The target is a PAAR domain-containing protein.

Target sequence: MKAAILIGDKTDHGGVVTQVDQTFIIDGKAVHVAGMQHFCPKCRTIVTAIAGSQSLIINNKAMIVAGDKASCGATFISTQNLLVRE

Starting binder: DIHIVLPRRFSEEFRRDPEAFLRFFSRNLDNLDRLVERGELSEKKKQSFLDIMAHILFNYRRQGKDTPEARRLLRRFKRVAKKHGYDDWRLR

Folding the sequences together gives this model.
């Protein structure tokens, strides 16, 4: 089970999700979607979220889940389990 | 223990099998009602659950499945949403 990624969630490179779609809230926190960016401290660059599948589309962009990758290869890590994908 | 589980290829699977989508959506509405009756959801989590469901139904209908069955499900969902103080433009 792979949970949706929300604001404040991190990557295994220490990046922090700061861009989110405010129209989709899970337990008080908005979701991260494909094409959104954050700073990767390990790679010292701005990176882009890449969806591993297009399970749920929000405003024409796929929702990011745990295990999905940033453009630098970092892996997103979830903190919630209300909305998950198989 | 409370979660909504999407199939790996949600858009593809439920587009091909509308009856499976109706069962999926109805089961999650029944789960919401049960959890509310038992006092197991905070107000915030209840609103989040409803918002997730609204998004799921909106996305399904927009992908060409605005069938009479989906419209009946929308009417049922609107009643449940109103009962719990939830409103969103996706329900209109």
């Amino acid at each position: 089970m792979k949970a949706a990624i929300l604001i404040g969630d991190k990557t295994d490179h220490g990046g922090v999700v700061t861009q989110v779609d405010q129209t989709f809230i899970i337990d008080g926190k908005a979701v991260h979607v494909a094409g959104m960016q954050h700073f990767c401290p390990k790679c010292r660059t701005i990176v882009t979220a890449i969806a591993g599948s297009q399970s749920l589309i929000i405003n024409n962009k796929a929702m990011i889940v745990a295990g999905d990758k940033a453009s630098c290869g970092a892996t997103f890590i979830s903190t919630q389990n209300l909305l998950v994908r198989e | 223990d409370i979660h909504i589980v999407l199939p790996r290829r949600f858009s593809e699977e439920f587009r091909r099998d509308p009856e499976a989508f109706l069962r999926f959506f109805s089961r999650n509405l029944d789960n919401l009602d049960r959890l509310v009756e038992r006092g197991e959801l905070s107000e915030k989590k209840k609103q989040s659950f409803l918002d997730i469901m609204a998004h799921i139904l909106f996305n399904y209908r927009r992908q060409g499945k605005d069938t009479p069955e989906a419209r009946r499900l929308l009417r049922r969902f609107k009643r449940v949403a109103k009962k719990h103080g939830y409103d969103d433009w996706r329900l209109r």

Every structure and binding outcome here comes from prediction rather than measurement.

The first step, N59V, is predicted to perform worse than the starting design. In the binder's third helix, N59 only grazes target I57, and with valine no reliable binding pose emerges. Valine loses the amide's hydrogen-bonding ability and suits helices poorly, either of which could matter.

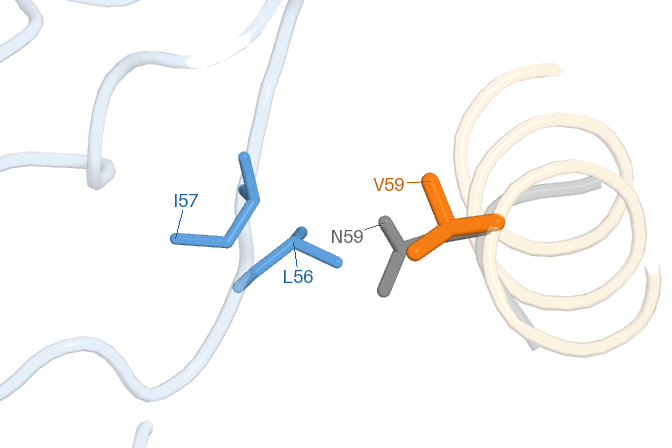
N59V overlaid on the earlier pose near target L56 and I57, with the old side chain gray, the new one orange and the target's residues blue. In every panel, a dashed line is a polar contact in that particular model; the text goes by what most predictions agree on, which may be fewer bonds.

The V5M variant probably binds much less strongly. V5, on the binder's strand, rests against target M1, V84 and E86, while the mutant has no dependable pose. Methionine is flexible and lacks the branching near the backbone that suits strands.

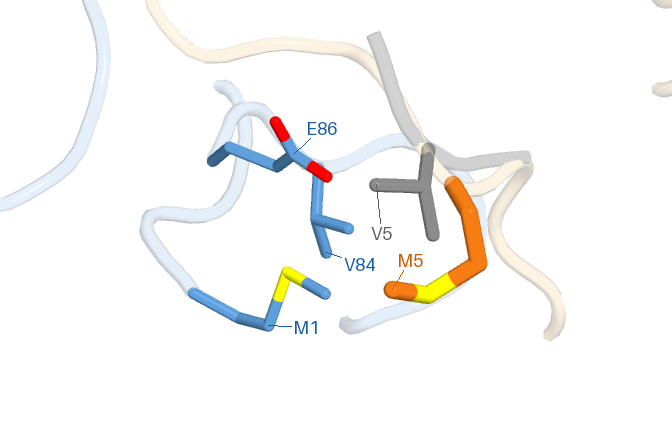
V5M overlaid on the earlier pose, with target M1, V84 and E86.

Next, V5I/F10M sharply lowers predicted binding. It alters the same strand position and removes the ring of F10, which lies against target S55 from the binder's first helix. The complex cannot be modelled confidently, and this step cannot separate the mutations.

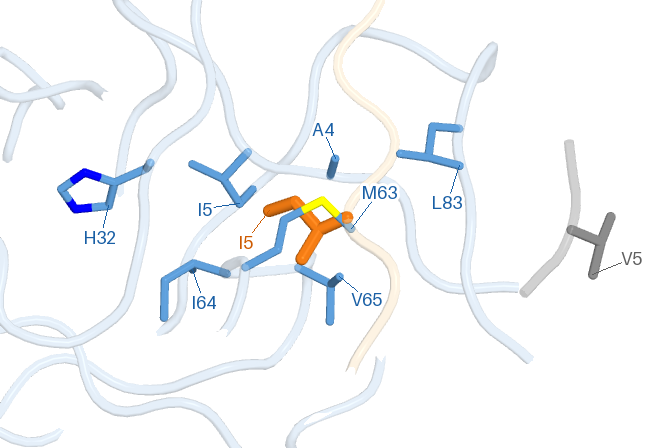
V5I overlaid on the earlier pose, with target residues including M63, V65 and L83.

K45L/D51P produces far looser predicted binding than the incumbent, the best design so far, and no convincing pose. Binder K45 and D51 only brush target D27 and I25, respectively. Proline may disrupt the third helix, and leucine removes a positive charge near acidic D27, so either could be responsible.

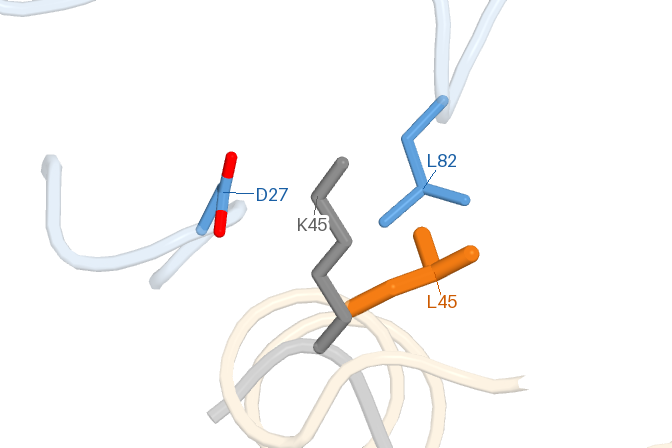
K45L overlaid on the earlier pose, with target D27 and L82.

With N28H, predicted binding is enhanced, and this variant becomes the incumbent. Neither side chain at this position in the binder's second helix touches the target consistently. Elsewhere, binder S11 gains a hydrogen bond to the backbone of target S55, and binder R62 bonds to target N59, suggesting an indirect effect.

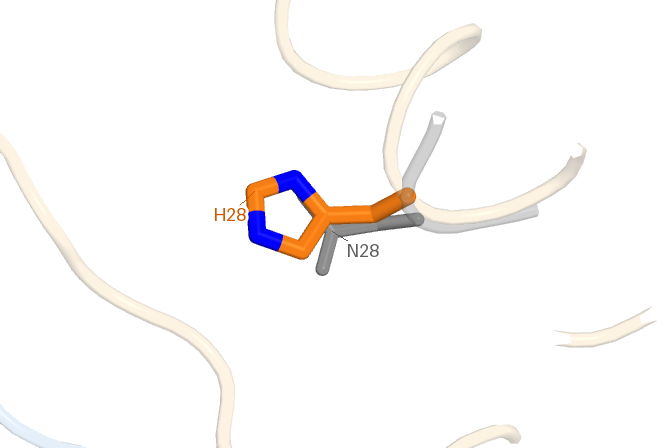
N28H, with no target residue close enough to be drawn.

H3G/I4M is predicted to perform worse than the incumbent. Binder H3 leans on target N81, which glycine hardly reaches. M4 preserves the strand's backbone hydrogen bonds to target L82 and V84 and its contact with L83. However, binder L6 loses contact with target R85, and binder S48 loses its bond to target D27. Either mutation might loosen the strand.

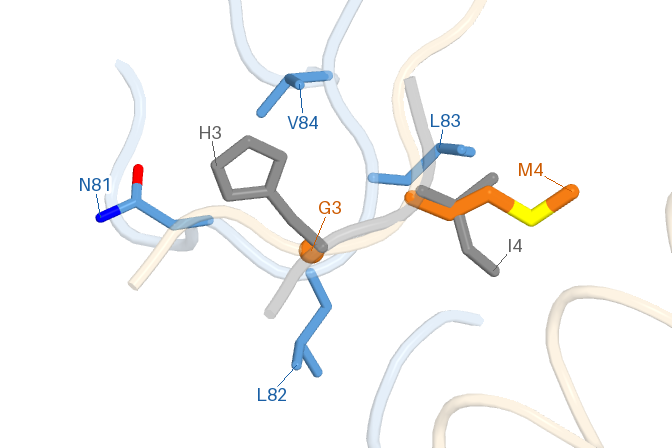
H3G/I4M, with target N81, L82, L83 and V84.

The H55T variant probably binds far less strongly. From the binder's third helix, H55 lies against target F24 and hydrogen-bonds to the backbone of I25. Threonine yields no trustworthy pose, perhaps because it cannot replace the ring's broad surface.

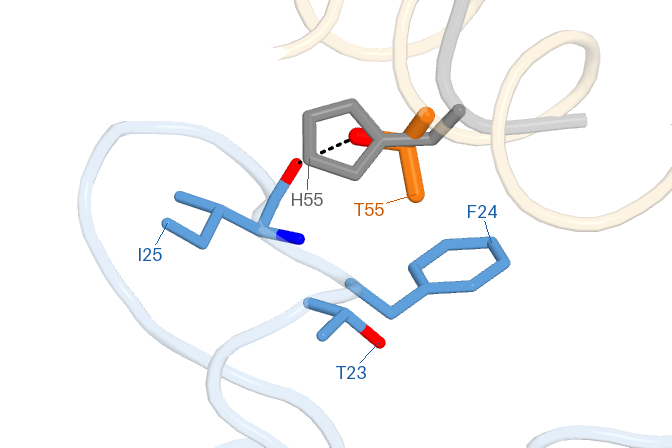
H55T, with target T23, F24 and I25.

On its own, V5I raises predicted binding and is carried forward. Isoleucine meets the same target residues as valine, M1, V84 and E86, while binder N59 gains a hydrogen bond to the backbone of target I57. Unlike methionine, it adds a carbon while keeping the strand-friendly branch. This casts suspicion on F10M in the earlier pair, although that design also lacked N28H.

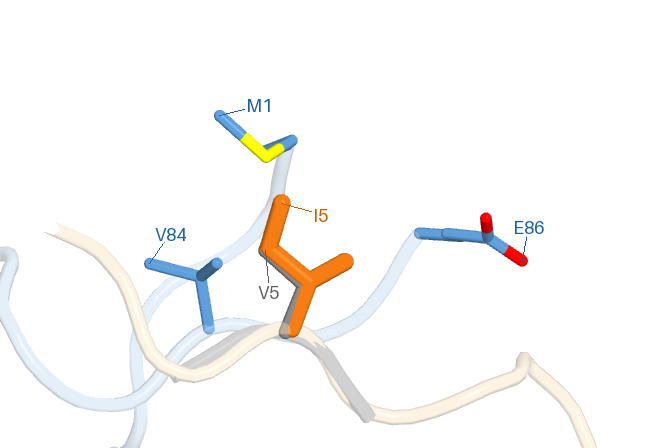
V5I, with target M1, V84 and E86.

I52A/R62N, both in the third helix, produces tighter predicted binding and becomes the incumbent. Binder I52 presses against target I26, L82 and L83, whereas alanine only skims I26 and L82. N62 gives up the arginine's bond to target N59. In exchange, binder I4 and F49 now meet target L82, and binder N59 replaces binder I56 against target F24. A smaller residue at 52 may let the helix settle differently, but neither mutation is tested alone.

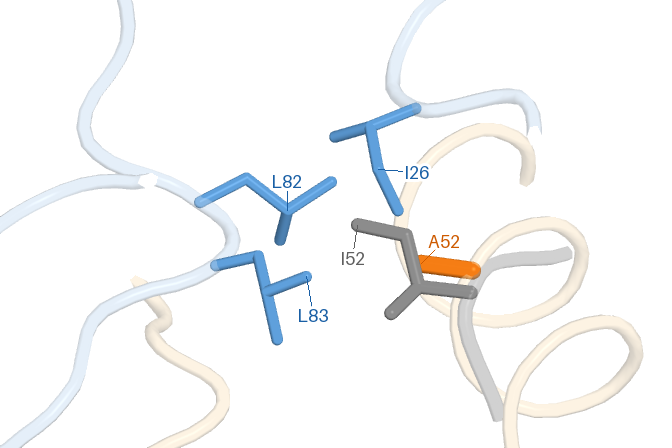
I52A, with target I26, L82 and L83.

With R8K, predicted binding is about preserved, and the incumbent stays. R8, in the loop after the binder's strand, sits near the like charge of target R85. Lysine remains positive and makes only glancing contact with target S53, S55, R85 and E86, so little changes chemically.

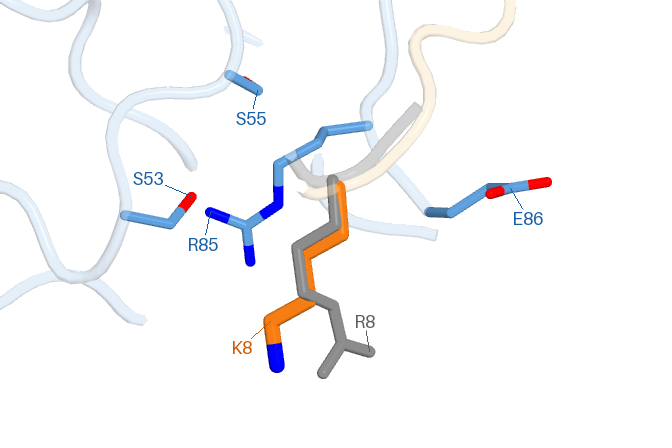
R8K, with target S53, S55, R85 and E86.

Tried again on the current incumbent, H55T is predicted to perform far worse. Threonine keeps the contact with target F24 and the bond to the backbone of I25, but loses the histidine's packing against I25. Binder D51 and F58 pick up target I25 and T23, while binder L6 and F49 let go of target R85 and L82. The ring appears to supply a fit that the hydrogen bond alone cannot.

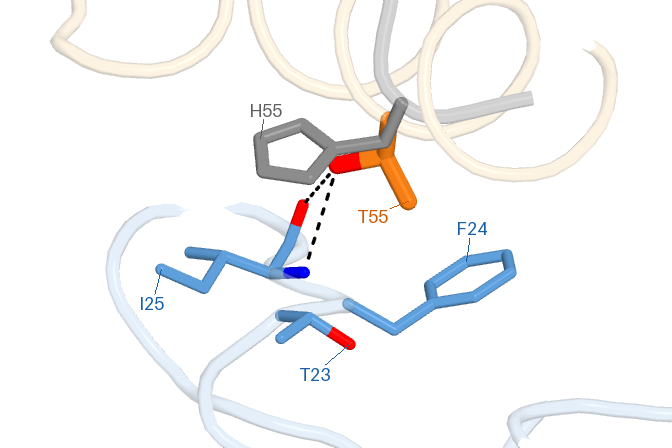
H55T, with target T23, F24 and I25.

The I56L variant probably binds about as strongly as the incumbent and is not kept. In the binder's third helix, I56 just reaches target F24 and L83. Leucine sits more fully against target F24 and L56, but binder L6 loses target R85, and the changes may cancel.

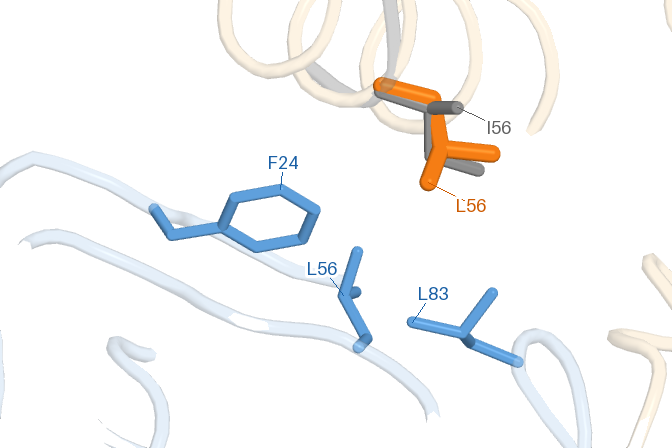
I56L, with target F24, L56 and L83.

Here L6F lowers predicted binding. Binder L6 nestles against target L56, L83 and R85, with backbone hydrogen bonds to V84 and E86. Phenylalanine keeps all of these and adds packing on target S55, M63 and V84. Other contacts appear too, but binder F49 leaves target L82. The larger ring may shift the binder, and touching more of the target need not mean fitting it better.

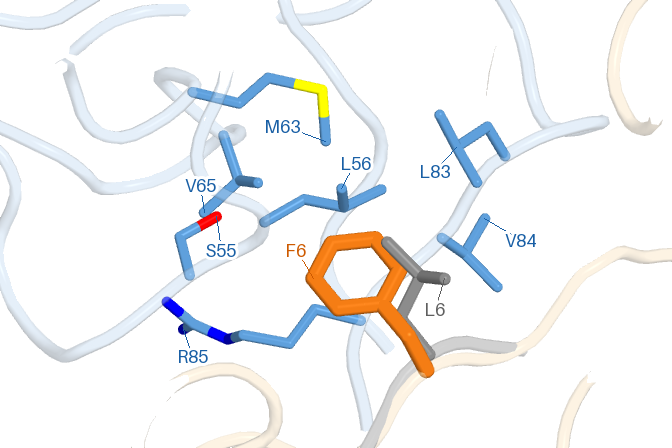
L6F, with target residues including L56, M63, L83 and R85.

D1Y/L6Y produces much looser predicted binding, with no reliable pose. D1, at the binder's tip, scarcely meets target N81, whereas L6 is central to the strand's contacts. Given the phenylalanine result, a bulky ring with a polar hydroxyl beside target L56 and L83 is the likelier problem, though D1Y may contribute.

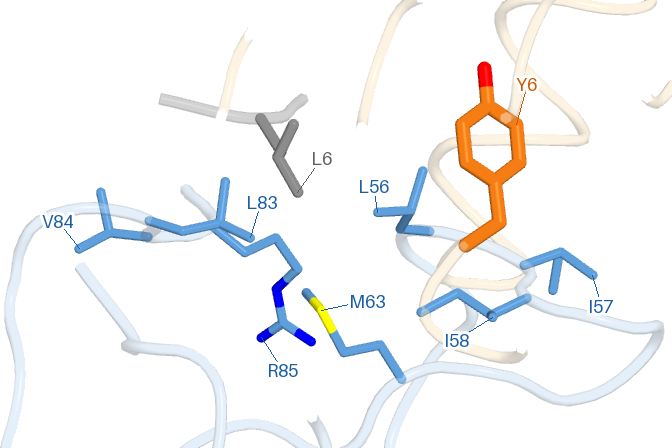
L6Y overlaid on the earlier pose, with target residues including L56, I58, M63 and L83.

With A52W, predicted binding is greatly diminished. The binder's alanine lightly touches target I26 and L82, and tryptophan leaves no credible pose. This hydrophobic patch accommodates both alanine and isoleucine, so the large, rigid ring probably exceeds the available room.

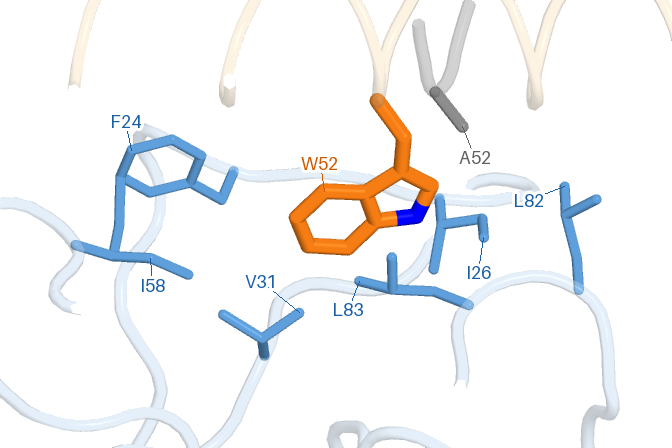
A52W, with target residues including F24, I26, L82 and L83.

F49L is predicted to perform far worse than the incumbent. Leucine still reaches target L82 from the third helix, as phenylalanine does, but binder I4 loses its packing there. The ring may brace the helix and strand together around L82, although the contacts alone hardly explain so large a drop.

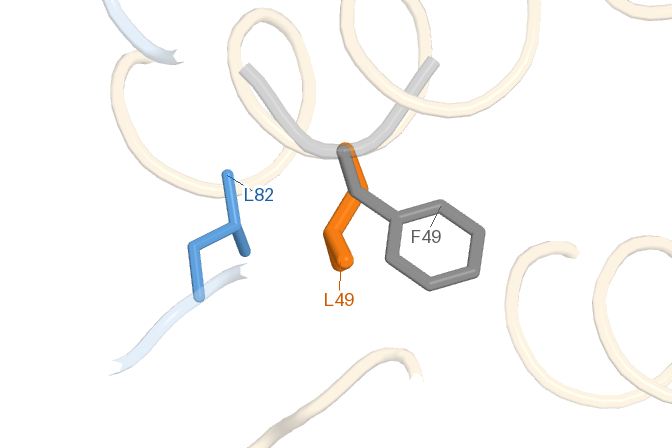
F49L, with target L82.

The R8A variant probably binds about as strongly, so the incumbent remains. Alanine removes the binder's positive charge near target R85 and only brushes S53, S55, R85 and E86. With arginine, lysine and alanine faring alike, this charge seems to matter little.

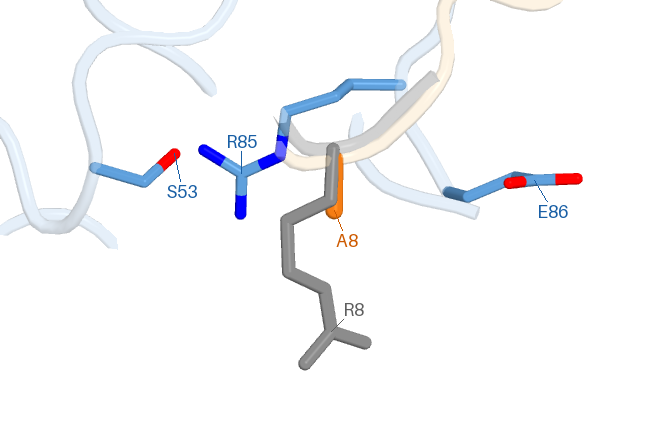
R8A, with target S53, R85 and E86.

The best design carries V5I, N28H, I52A and R62N. Its interface is modelled with confidence, and it is predicted to bind far better than the starting binder.

Final binder: DIHIILPRRFSEEFRRDPEAFLRFFSRHLDNLDRLVERGELSEKKKQSFLDAMAHILFNYRNQGKDTPEARRLLRRFKRVAKKHGYDDWRLR

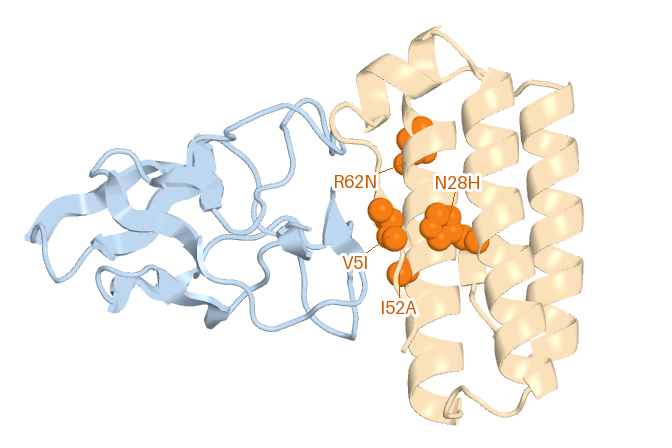
The whole final complex, with the target pale blue, the binder pale orange and the side chains that differ from the start as orange spheres.

For this target, the predictions favor a binder strand whose I4 and L6 pair through their backbones with the target's L82 to E86 stretch. Binder position 5 does best with a branched hydrophobic side chain, isoleucine, and position 6 prefers leucine to an aromatic ring. H3 is worth keeping against target N81, as are F10 and S11 along target S55 to I57, though none is varied alone.

On the binder's third helix, the predictions favor an aromatic F49 against target L82, histidine at 55 against target F24 and I25, and a polar N59 that bonds to the backbone of target I57. Binder S48 and Q63 add hydrogen bonds to target D27 and the I57 backbone. Alanine works at 52, at least alongside N62. Away from the interface, histidine is preferred to asparagine at 28, while positions 8 and 56 tolerate the substitutions tried. The changes to avoid are methionine at 5, large rings at 6 or 52, smaller side chains at 49 or 55, valine at 59 and, probably, proline within the helix.